# Editing a nanobody against methylated-DNA--protein-cysteine methyltransferase

The target, methylated-DNA--protein-cysteine methyltransferase from Thermoprotei: MDEEILYDVLEFIPMGYVTTYKALGKFLGINQRKVAYLLKNNKNPIIVPCHRVVMSNGELGGYTPYGKNFKKSLLESEGVKIVNGKVDKKCIIEDLSLLEKFY

The starting nanobody, numbered sequentially rather than by an antibody scheme: QLQLVESGGGLVQPGGSLRLSCEASGFTLSSNSNGWYRQAPGKQRELVAFIIRNGRPIWADSVKGRFTISRDNAKNTVYLQMNSLRPEDTAIYYCATIRKPPEPGERNFKYWGKGTPVTVSS

Backbone model:
């Protein structure tokens, strides 16, 4: 249930943007470690965009098993701005209730 | 009419090779990220190989070194060359594409083919 809901929410993060482990945890009512665990279990990466989840400070975090460098390339190919290893704050969606207003 | 049509699946012996093709119509593959997933009976669908928009490929660990993904932009087609096939590679192989970011009202930004079956057995 948490896993399916998490993946459904990820589908609403538009290409060129990211959200954070903190924002997802707040939205789903679960802790950030569980968010990270569920994202790591994603068997359909890229199509289910778990790569669009970063740390609140903009640092990418991991991307198992493909690595942080691939995560960076994937995000940049989607139009996400990354400077000195951190996602530009304008690309970060921290309030997931705003996605409902736009969709 | 945005379509992905897979072909090239079939029955092959262990150690054999197949080349899967996925032809797109209604949009340009090279402007998007595209690749292959597979689903064996009773298992979850899983990533096989993918090329992101800038041309960078990745592979699942289980197929690394045996499978190669490529695109032919003139034919609007993505290929999966599968060598050294094993019984564990038996699955339905699906082509997938991720298109431009969704807009308000956009219903789908990802597309799947109908799949092409691959059976690896003696």
């Amino acid at each position: 249930m948490d896993e399916e809901i998490l993946y459904d929410v990820l589908e609403f993060i538009p290409m060129g943007y990211v959200t954070t482990y903190k924002a997802l945890g707040k939205f789903l009512g679960i802790n950030q470690r569980k968010v990270a665990y569920l994202l790591k279990n994603n068997k359909n990466p890229i199509i289910v965009p778990c790569h669009r989840v970063v740390m609140s400070n903009g640092e990418l975090g991991g991307y198992t098993p493909y690595g942080k460098n691939f995560k960076k390339s994937l995000l940049e190919s989607e139009g996400v701005k990354i400077v000195n290893g951190k996602v530009d704050k304008k690309c970060i969606i921290e309030d997931l209730s705003l996605l409902e207003k736009f969709y | 009419q945005l379509q992905l049509v897979e072909s090239g699946g079939g029955l092959v012996q262990p150690g054999g090779s197949l080349r899967l093709s996925c032809e797109a119509s209604g949009f340009t593959l090279s402007s998007n990220s595209n690749g292959w997933y597979r689903q064996a009976p009773g298992k979850q669908r899983e990533l096989v190989a993918f090329i992101i928009r800038n041309g960078r490929p990745i592979w699942a660990d289980s197929v690394k070194g045996r499978f190669t993904i490529s695109r032919d932009n003139a034919k609007n087609t993505v290929y999966l060359q599968m060598n050294s096939l094993r019984p564990e590679d038996t699955a339905i192989y699906y082509c997938a594409t991720i298109r431009k970011p969704p807009e308000p009202g956009e219903r789908n930004f990802k597309y799947w083919g109908k799949g092409t079956p691959v059976t690896v057995s003696s």

All structures and binding effects described here were predicted by computation, and none was measured.

## Mutant 1: I58F and P101M

Against the starting design, the I58F and P101M mutant lost on predicted affinity. In the binder, I58 of CDR2 had rested against target I46, Y66 and F70, while P101 of CDR3 had touched target M15. The mutant could not be placed reliably on the target. Phenylalanine may have been too bulky for that hydrophobic patch, but the two edits could not be judged separately. The starting sequence remained the working design.

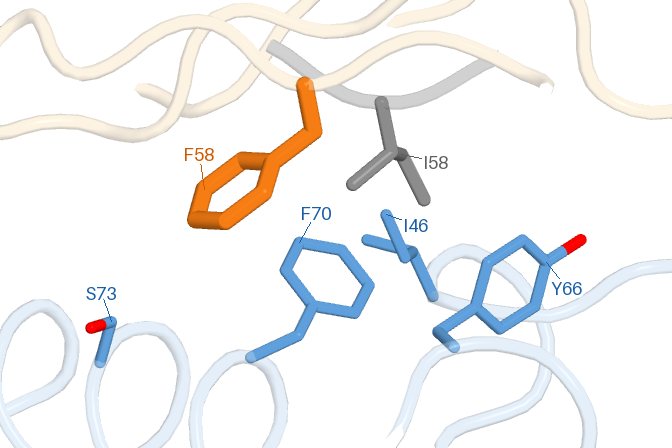
I58F beside target I46, Y66, F70 and S73, with the old side chain in gray, the new one in orange and target residues in blue. These views use one predicted model apiece and draw its polar contacts as dashes; the text follows the consensus of the predictions, so the two can differ.

## Mutant 2: R53D

Engineered into the working design, R53D tightened predicted binding. In CDR2, R53 had lain against target S77 and hydrogen-bonded to its backbone, whereas the shorter, negatively charged D53 only grazed it. Elsewhere, binder R45 gained packing against target N44, and binder R107 against target Y103. The local contacts did not explain the improvement, which may have come from a shift in how the nanobody sat. R53D was carried forward.

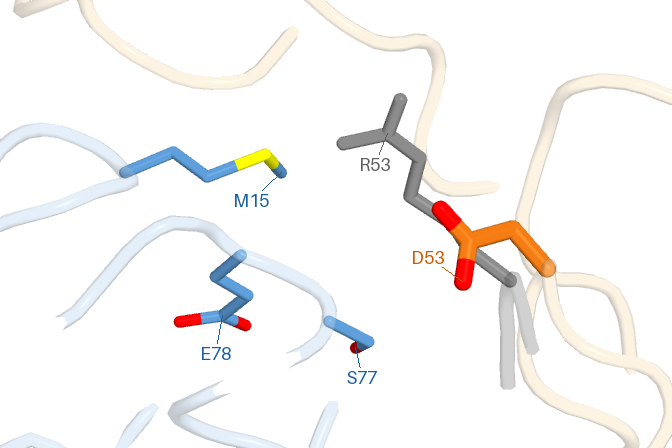
R53D near target M15, S77 and E78.

## Mutant 3: E106W

Relative to the working design, E106W did not appreciably alter the modelled association. This CDR3 position made a backbone-to-backbone hydrogen bond with target M15 both before and after. A main-chain contact needs no particular side chain, which probably explained why such a large chemical change mattered so little. The working design kept E106.

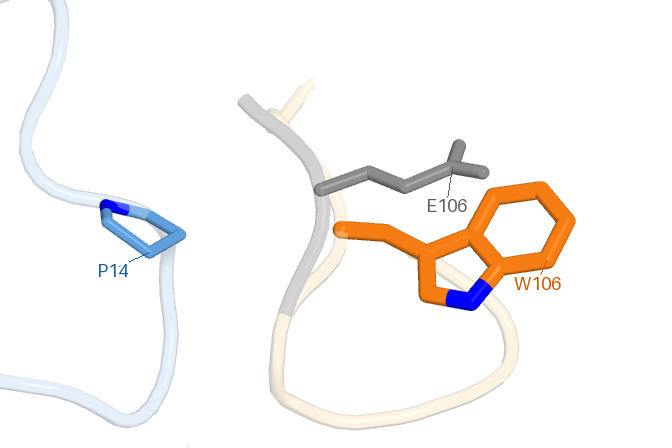
E106W next to target P14.

## Mutant 4: F50W and D53K

The mutant combining F50W and D53K lost heavily to the working design on predicted affinity. In CDR2, W50 kept the contact that F50 had made with target I46 and also reached I47, while K53, like D53, only brushed target S77. Binder R107 gained a salt bridge to target D8, and binder N108 a backbone hydrogen bond to target E11.

The binder's framework, however, lost the hydrogen bonds from Y37 to the backbone of target I47 and from L47 to that of target K43, along with the packing of R45 against target N44. The larger indole ring may have wedged the framework away, although the charge reversal could also have contributed. Neither edit was kept.

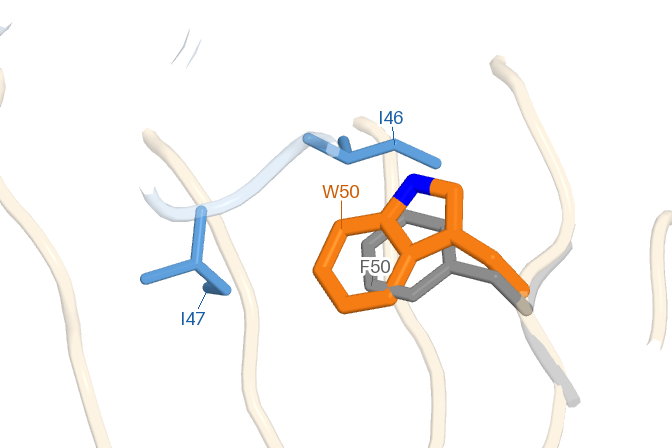
F50W beside target I46 and I47.

## Mutant 5: K110Y

Introduced into the working design, K110Y loosened computed binding. K110 in CDR3 had formed a salt bridge with target E11, packed against target I47 and hydrogen-bonded to its backbone. Tyrosine kept the I47 contacts but had no positive charge to offer E11, and binder Y37 lost its hydrogen bond to target I47. The missing salt bridge was the likeliest cost, and K110 stayed.

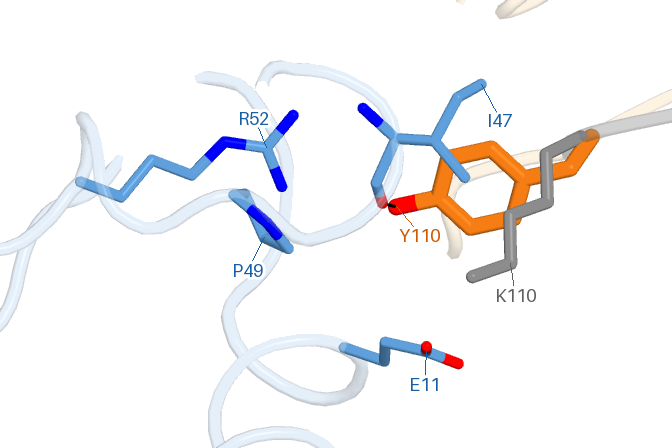
K110Y among target E11, I47, P49 and R52.

## Mutant 6: I58F and R107I

Together, I58F and R107I greatly weakened the predicted association relative to the working design. Binder I58 had sat against target Y66 and F70, and R107 of CDR3 against target F12 and Y103. No dependable complex emerged, so there were no new contacts to compare. Both mutants containing I58F had now behaved this way, which cast suspicion on the phenylalanine without isolating it. Both edits were dropped.

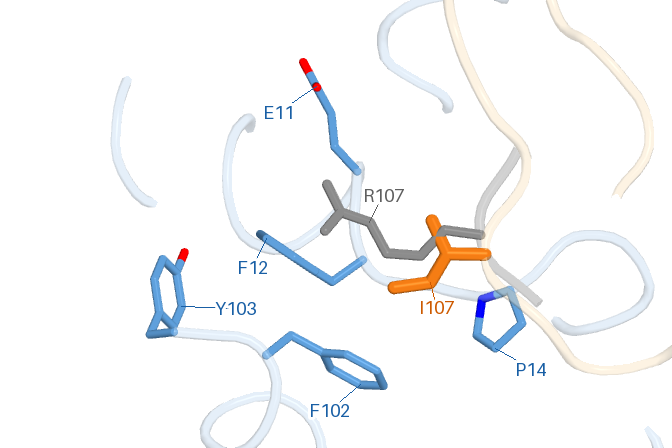
R107I near target E11, F12, P14, F102 and Y103.

## Mutant 7: N108A

Against the working design, the N108A mutant roughly tied on predicted affinity. N108 in CDR3 had hydrogen-bonded to target R52, and alanine instead set its methyl group against target M15. A polar contact seemed to have been traded for a small nonpolar one of similar worth. The working design retained N108.

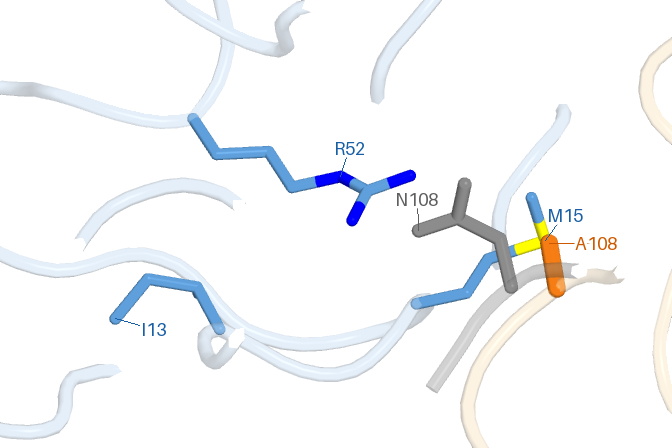
N108A with target I13, M15 and R52.

## Mutant 8: I52V and K110V

Built into the working design, I52V and K110V sharply loosened modelled binding. I52 in CDR2 had covered F70, S73 and L74 on a target helix, and valine, one carbon smaller, no longer reached S73. V110 still touched target I47 but gave up the hydrogen bond to its backbone and the salt bridge to target E11.

Binder Y37 also lost its hydrogen bond to target I47, and binder R45 its packing against target N44. Shortening side chains at two separate anchor points plausibly compounded the damage, though each edit's share was unknown. Neither was retained.

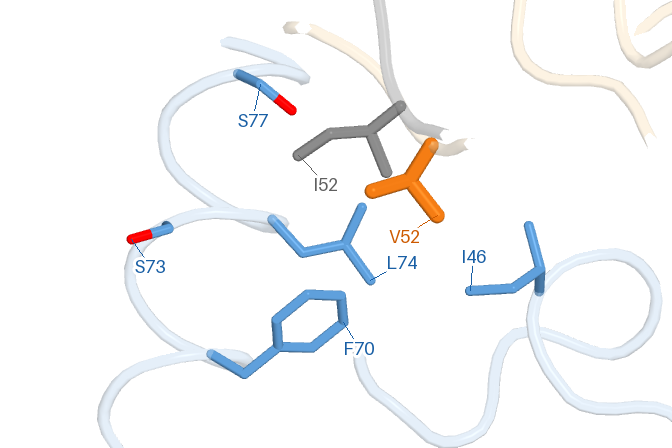
I52V beside target I46, F70, S73, L74 and S77.

## Mutant 9: I58M and K110Y

Relative to the working design, I58M with K110Y weakened the computed association. The longer M58 added target I46 to its contacts with Y66 and F70, and binder D61 met target P65. Y110 stayed against target I47 but lacked the salt bridge to target E11, and neither it nor binder Y37 hydrogen-bonded to I47 any longer. The extra packing did not rescue K110Y, already unfavorable alone, and the pair was set aside.

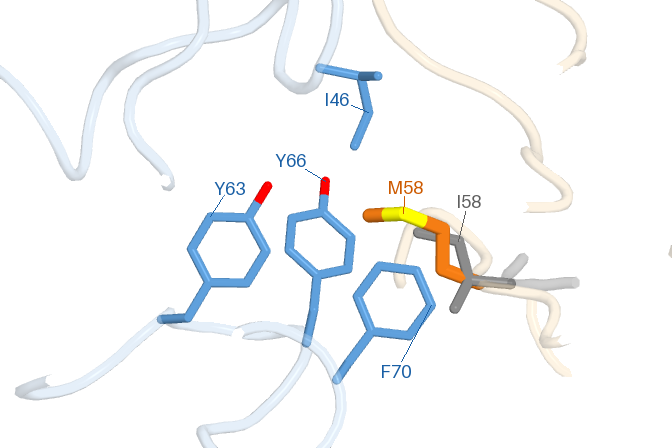
I58M among target I46, Y63, Y66 and F70.

## Mutant 10: A96I

The A96I mutant fell far behind the working design on predicted affinity. At the base of CDR3, alanine and isoleucine both touched target I47, so the changes lay elsewhere. Binder Y37 and R45 stopped packing against target N44, and Y37 lost its hydrogen bond to target I47. The branched side chain probably needed more room than was available and pushed the target loop off the framework. A96 was kept.

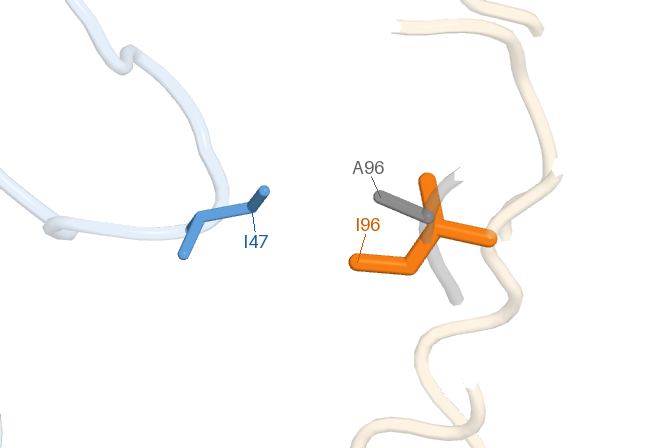
A96I next to target I47.

## Mutant 11: D53G

Engineered into the working design, D53G greatly loosened predicted binding. D53 had made only glancing contact with target S77, yet with glycine there the nanobody found no convincing position on the target. So slight a contact could not account for this. Glycine frees the backbone and may have unsettled CDR2, including the neighboring I52. D53 remained.

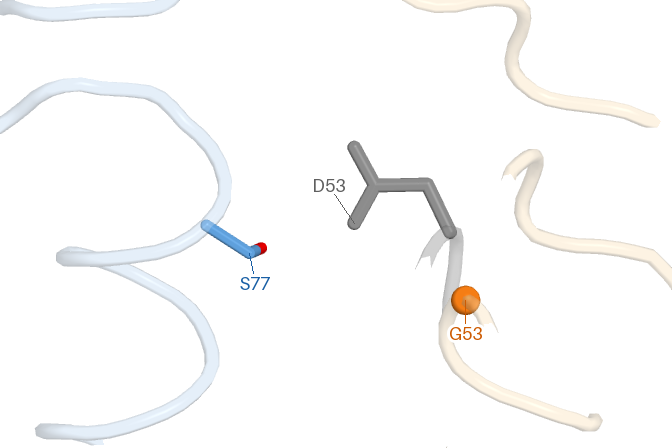
D53G beside target S77.

## Mutant 12: I98W

Compared with the working design, I98W severely weakened the modelled association. I98 in CDR3 had nestled against target I46 and I47, forming a cluster of aliphatic side chains. The mutant's binding geometry was too uncertain to interpret, but a large, rigid tryptophan plausibly could not fit the same space. The edit was discarded.

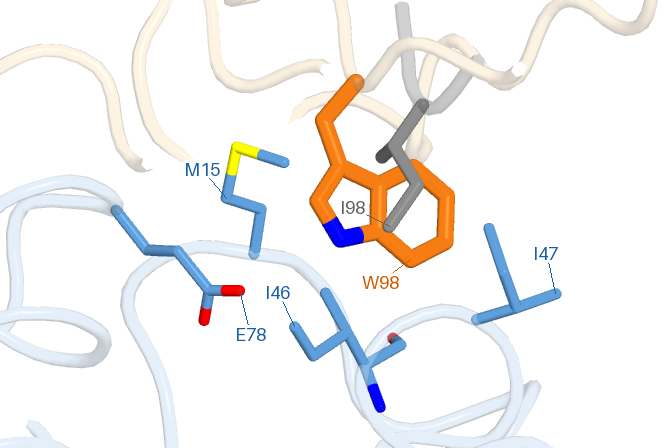
I98W near target M15, I46, I47 and E78.

## Mutant 13: K110E

Against the working design, the K110E mutant lost on computed affinity. Glutamate put a negative charge close to target E11, where lysine had made a salt bridge. It still leaned on target I47 but no longer hydrogen-bonded to its backbone. Binder I58 picked up target I46, while binder R45 ceased to pack against target N44. Taken with K110Y, this suggested that the site favored a positive charge, and K110 stayed.

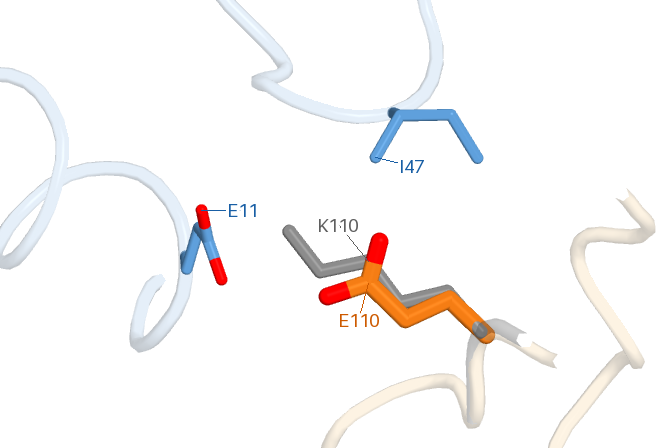
K110E with target E11 and I47.

## Mutant 14: I52Q

Placed in the working design, I52Q loosened predicted binding. Glutamine hydrogen-bonded to target S73 and S77 and still touched L74, but gave up isoleucine's packing against target F70 and S73. The hydrogen bond from binder Y37 to target I47 and the packing of binder R45 against target N44 also disappeared. Polar groups must shed water before pairing with each other, so the new bonds probably repaid less than the hydrophobic contact had provided. I52 was retained.

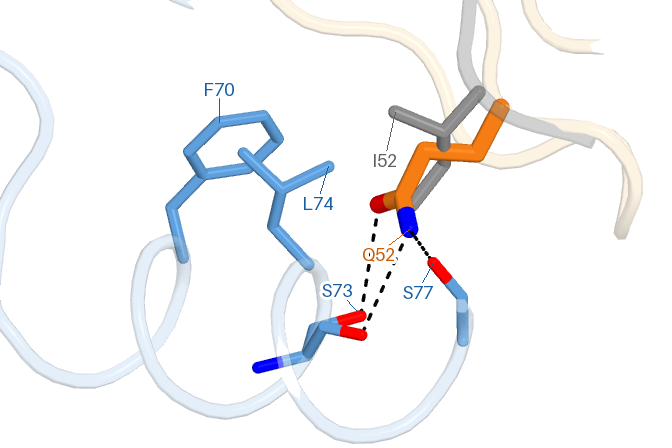
I52Q alongside target F70, S73, L74 and S77.

## Mutant 15: S33N

Relative to the working design, S33N strengthened the predicted association. S33 in CDR1 had made no consistent contact with the target, whereas the longer asparagine hydrogen-bonded to target S77. I52Q had reached the same serine, but at the expense of packing. N33 probably helped because it added a bond from a previously idle position. S33N joined R53D in the working design.

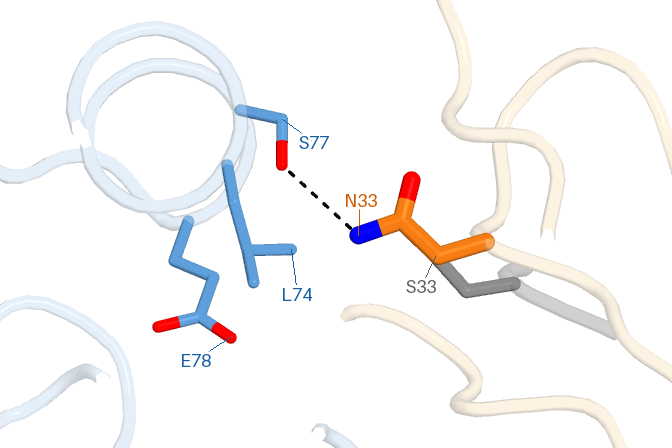
S33N near target L74, S77 and E78.

## Mutant 16: I52V and R107S

The I52V and R107S mutant lost to the updated working design on modelled affinity. V52 again held target F70 and L74 but fell short of S73. S107 gave up arginine's contact with target Y103 and found no lasting replacement, and binder D53 slipped off target S77. Both edits removed contact surface, so either could have been responsible. Neither was carried forward.

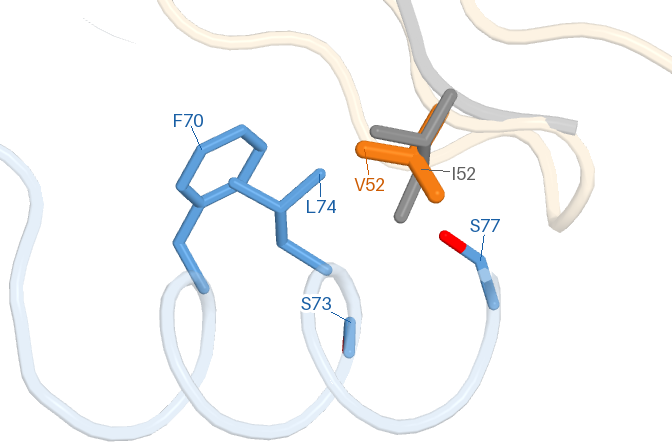
I52V with target F70, S73, L74 and S77.

## Mutant 17: I58M

Engineered alone into the working design, I58M loosened computed binding. As before, methionine reached target I46 as well as Y66 and F70, and binder D61 met target P65. In exchange, binder Y37 lost its hydrogen bond to target I47, binder A96 its contact with the same residue, and binder D53 its contact with target S77. The longer, more flexible side chain may have nudged the nanobody out of a better overall fit. I58 stayed.

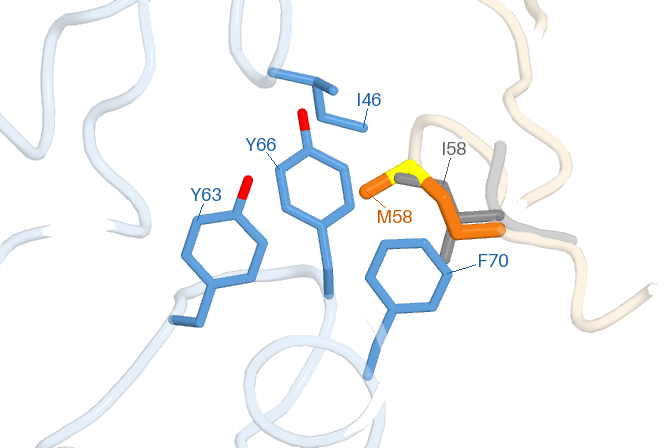
I58M beside target I46, Y63, Y66 and F70.

## Mutant 18: L29V and R56Y

Relative to the working design, L29V with R56Y strengthened the predicted association. Position 29 in CDR1 had no persistent target contact as either leucine or valine. In CDR2, R56 had lain against target N69 and F70 and hydrogen-bonded to S73, whereas Y56 packed against N69, F70 and S73 alike. Binder D53 lost its contact with target S77.

A flat aromatic ring resting on the target helix offered a plausible explanation, but an indirect effect of V29 on loop shape could not be excluded. Both edits were carried forward.

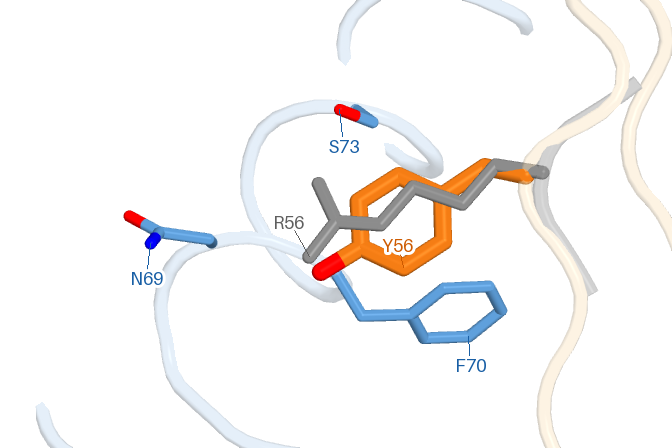
R56Y alongside target N69, F70 and S73.

## The final design: L29V, S33N, R53D and R56Y

The best design overall had this sequence: QLQLVESGGGLVQPGGSLRLSCEASGFTVSSNNNGWYRQAPGKQRELVAFIIDNGYPIWADSVKGRFTISRDNAKNTVYLQMNSLRPEDTAIYYCATIRKPPEPGERNFKYWGKGTPVTVSS

It was predicted to bind far better than the starting nanobody, and its interface was modelled with confidence.

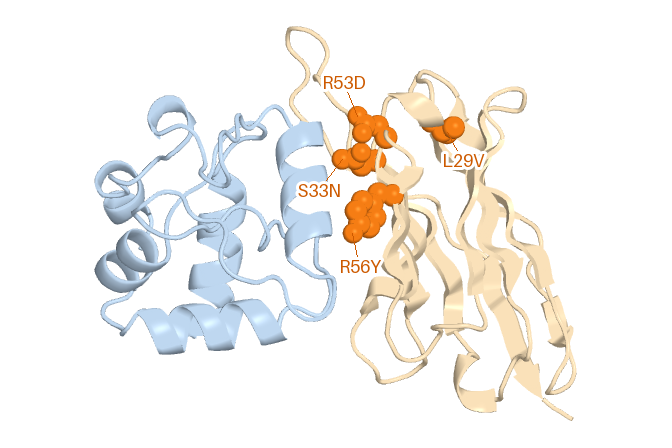
The whole final complex, with the target in pale blue, the binder in pale orange and the side chains that differ from the start as orange spheres.

## What this target wanted from a binder

The predictions favored a close fit around the target loop from K43 to I47. Binder framework residues Y37, R45 and L47 supplied hydrogen bonds and packing there, while binder F50, I98 and W112 gave target I46 and I47 a hydrophobic surface to rest on. Alanine was preferred to isoleucine at binder position 96, and isoleucine to tryptophan at 98. Beside this loop, lysine at binder position 110 outperformed its replacements, probably through its salt bridge with target E11.

Along the target helix from N69 to S77, the predictions favored isoleucine at binder positions 52 and 58 and a hydrogen-bonding asparagine at 33. Tyrosine at 56 was favored too, though it was tested only with L29V. Aspartate at binder position 53 did better than arginine or glycine for reasons the contacts left unclear, while positions 106 and 108 each tolerated the edit tried.

The computed outcomes argued against adding bulk at binder positions 96 and 98, removing the positive charge at 110, and placing glutamine at 52, glycine at 53 or methionine at 58. Larger aromatics at 50 and 58 and valine at 52 were also suspect, on the weaker evidence of paired edits. Several losing mutants gained contacts, so a new contact had to be weighed against what it displaced across the rest of the interface.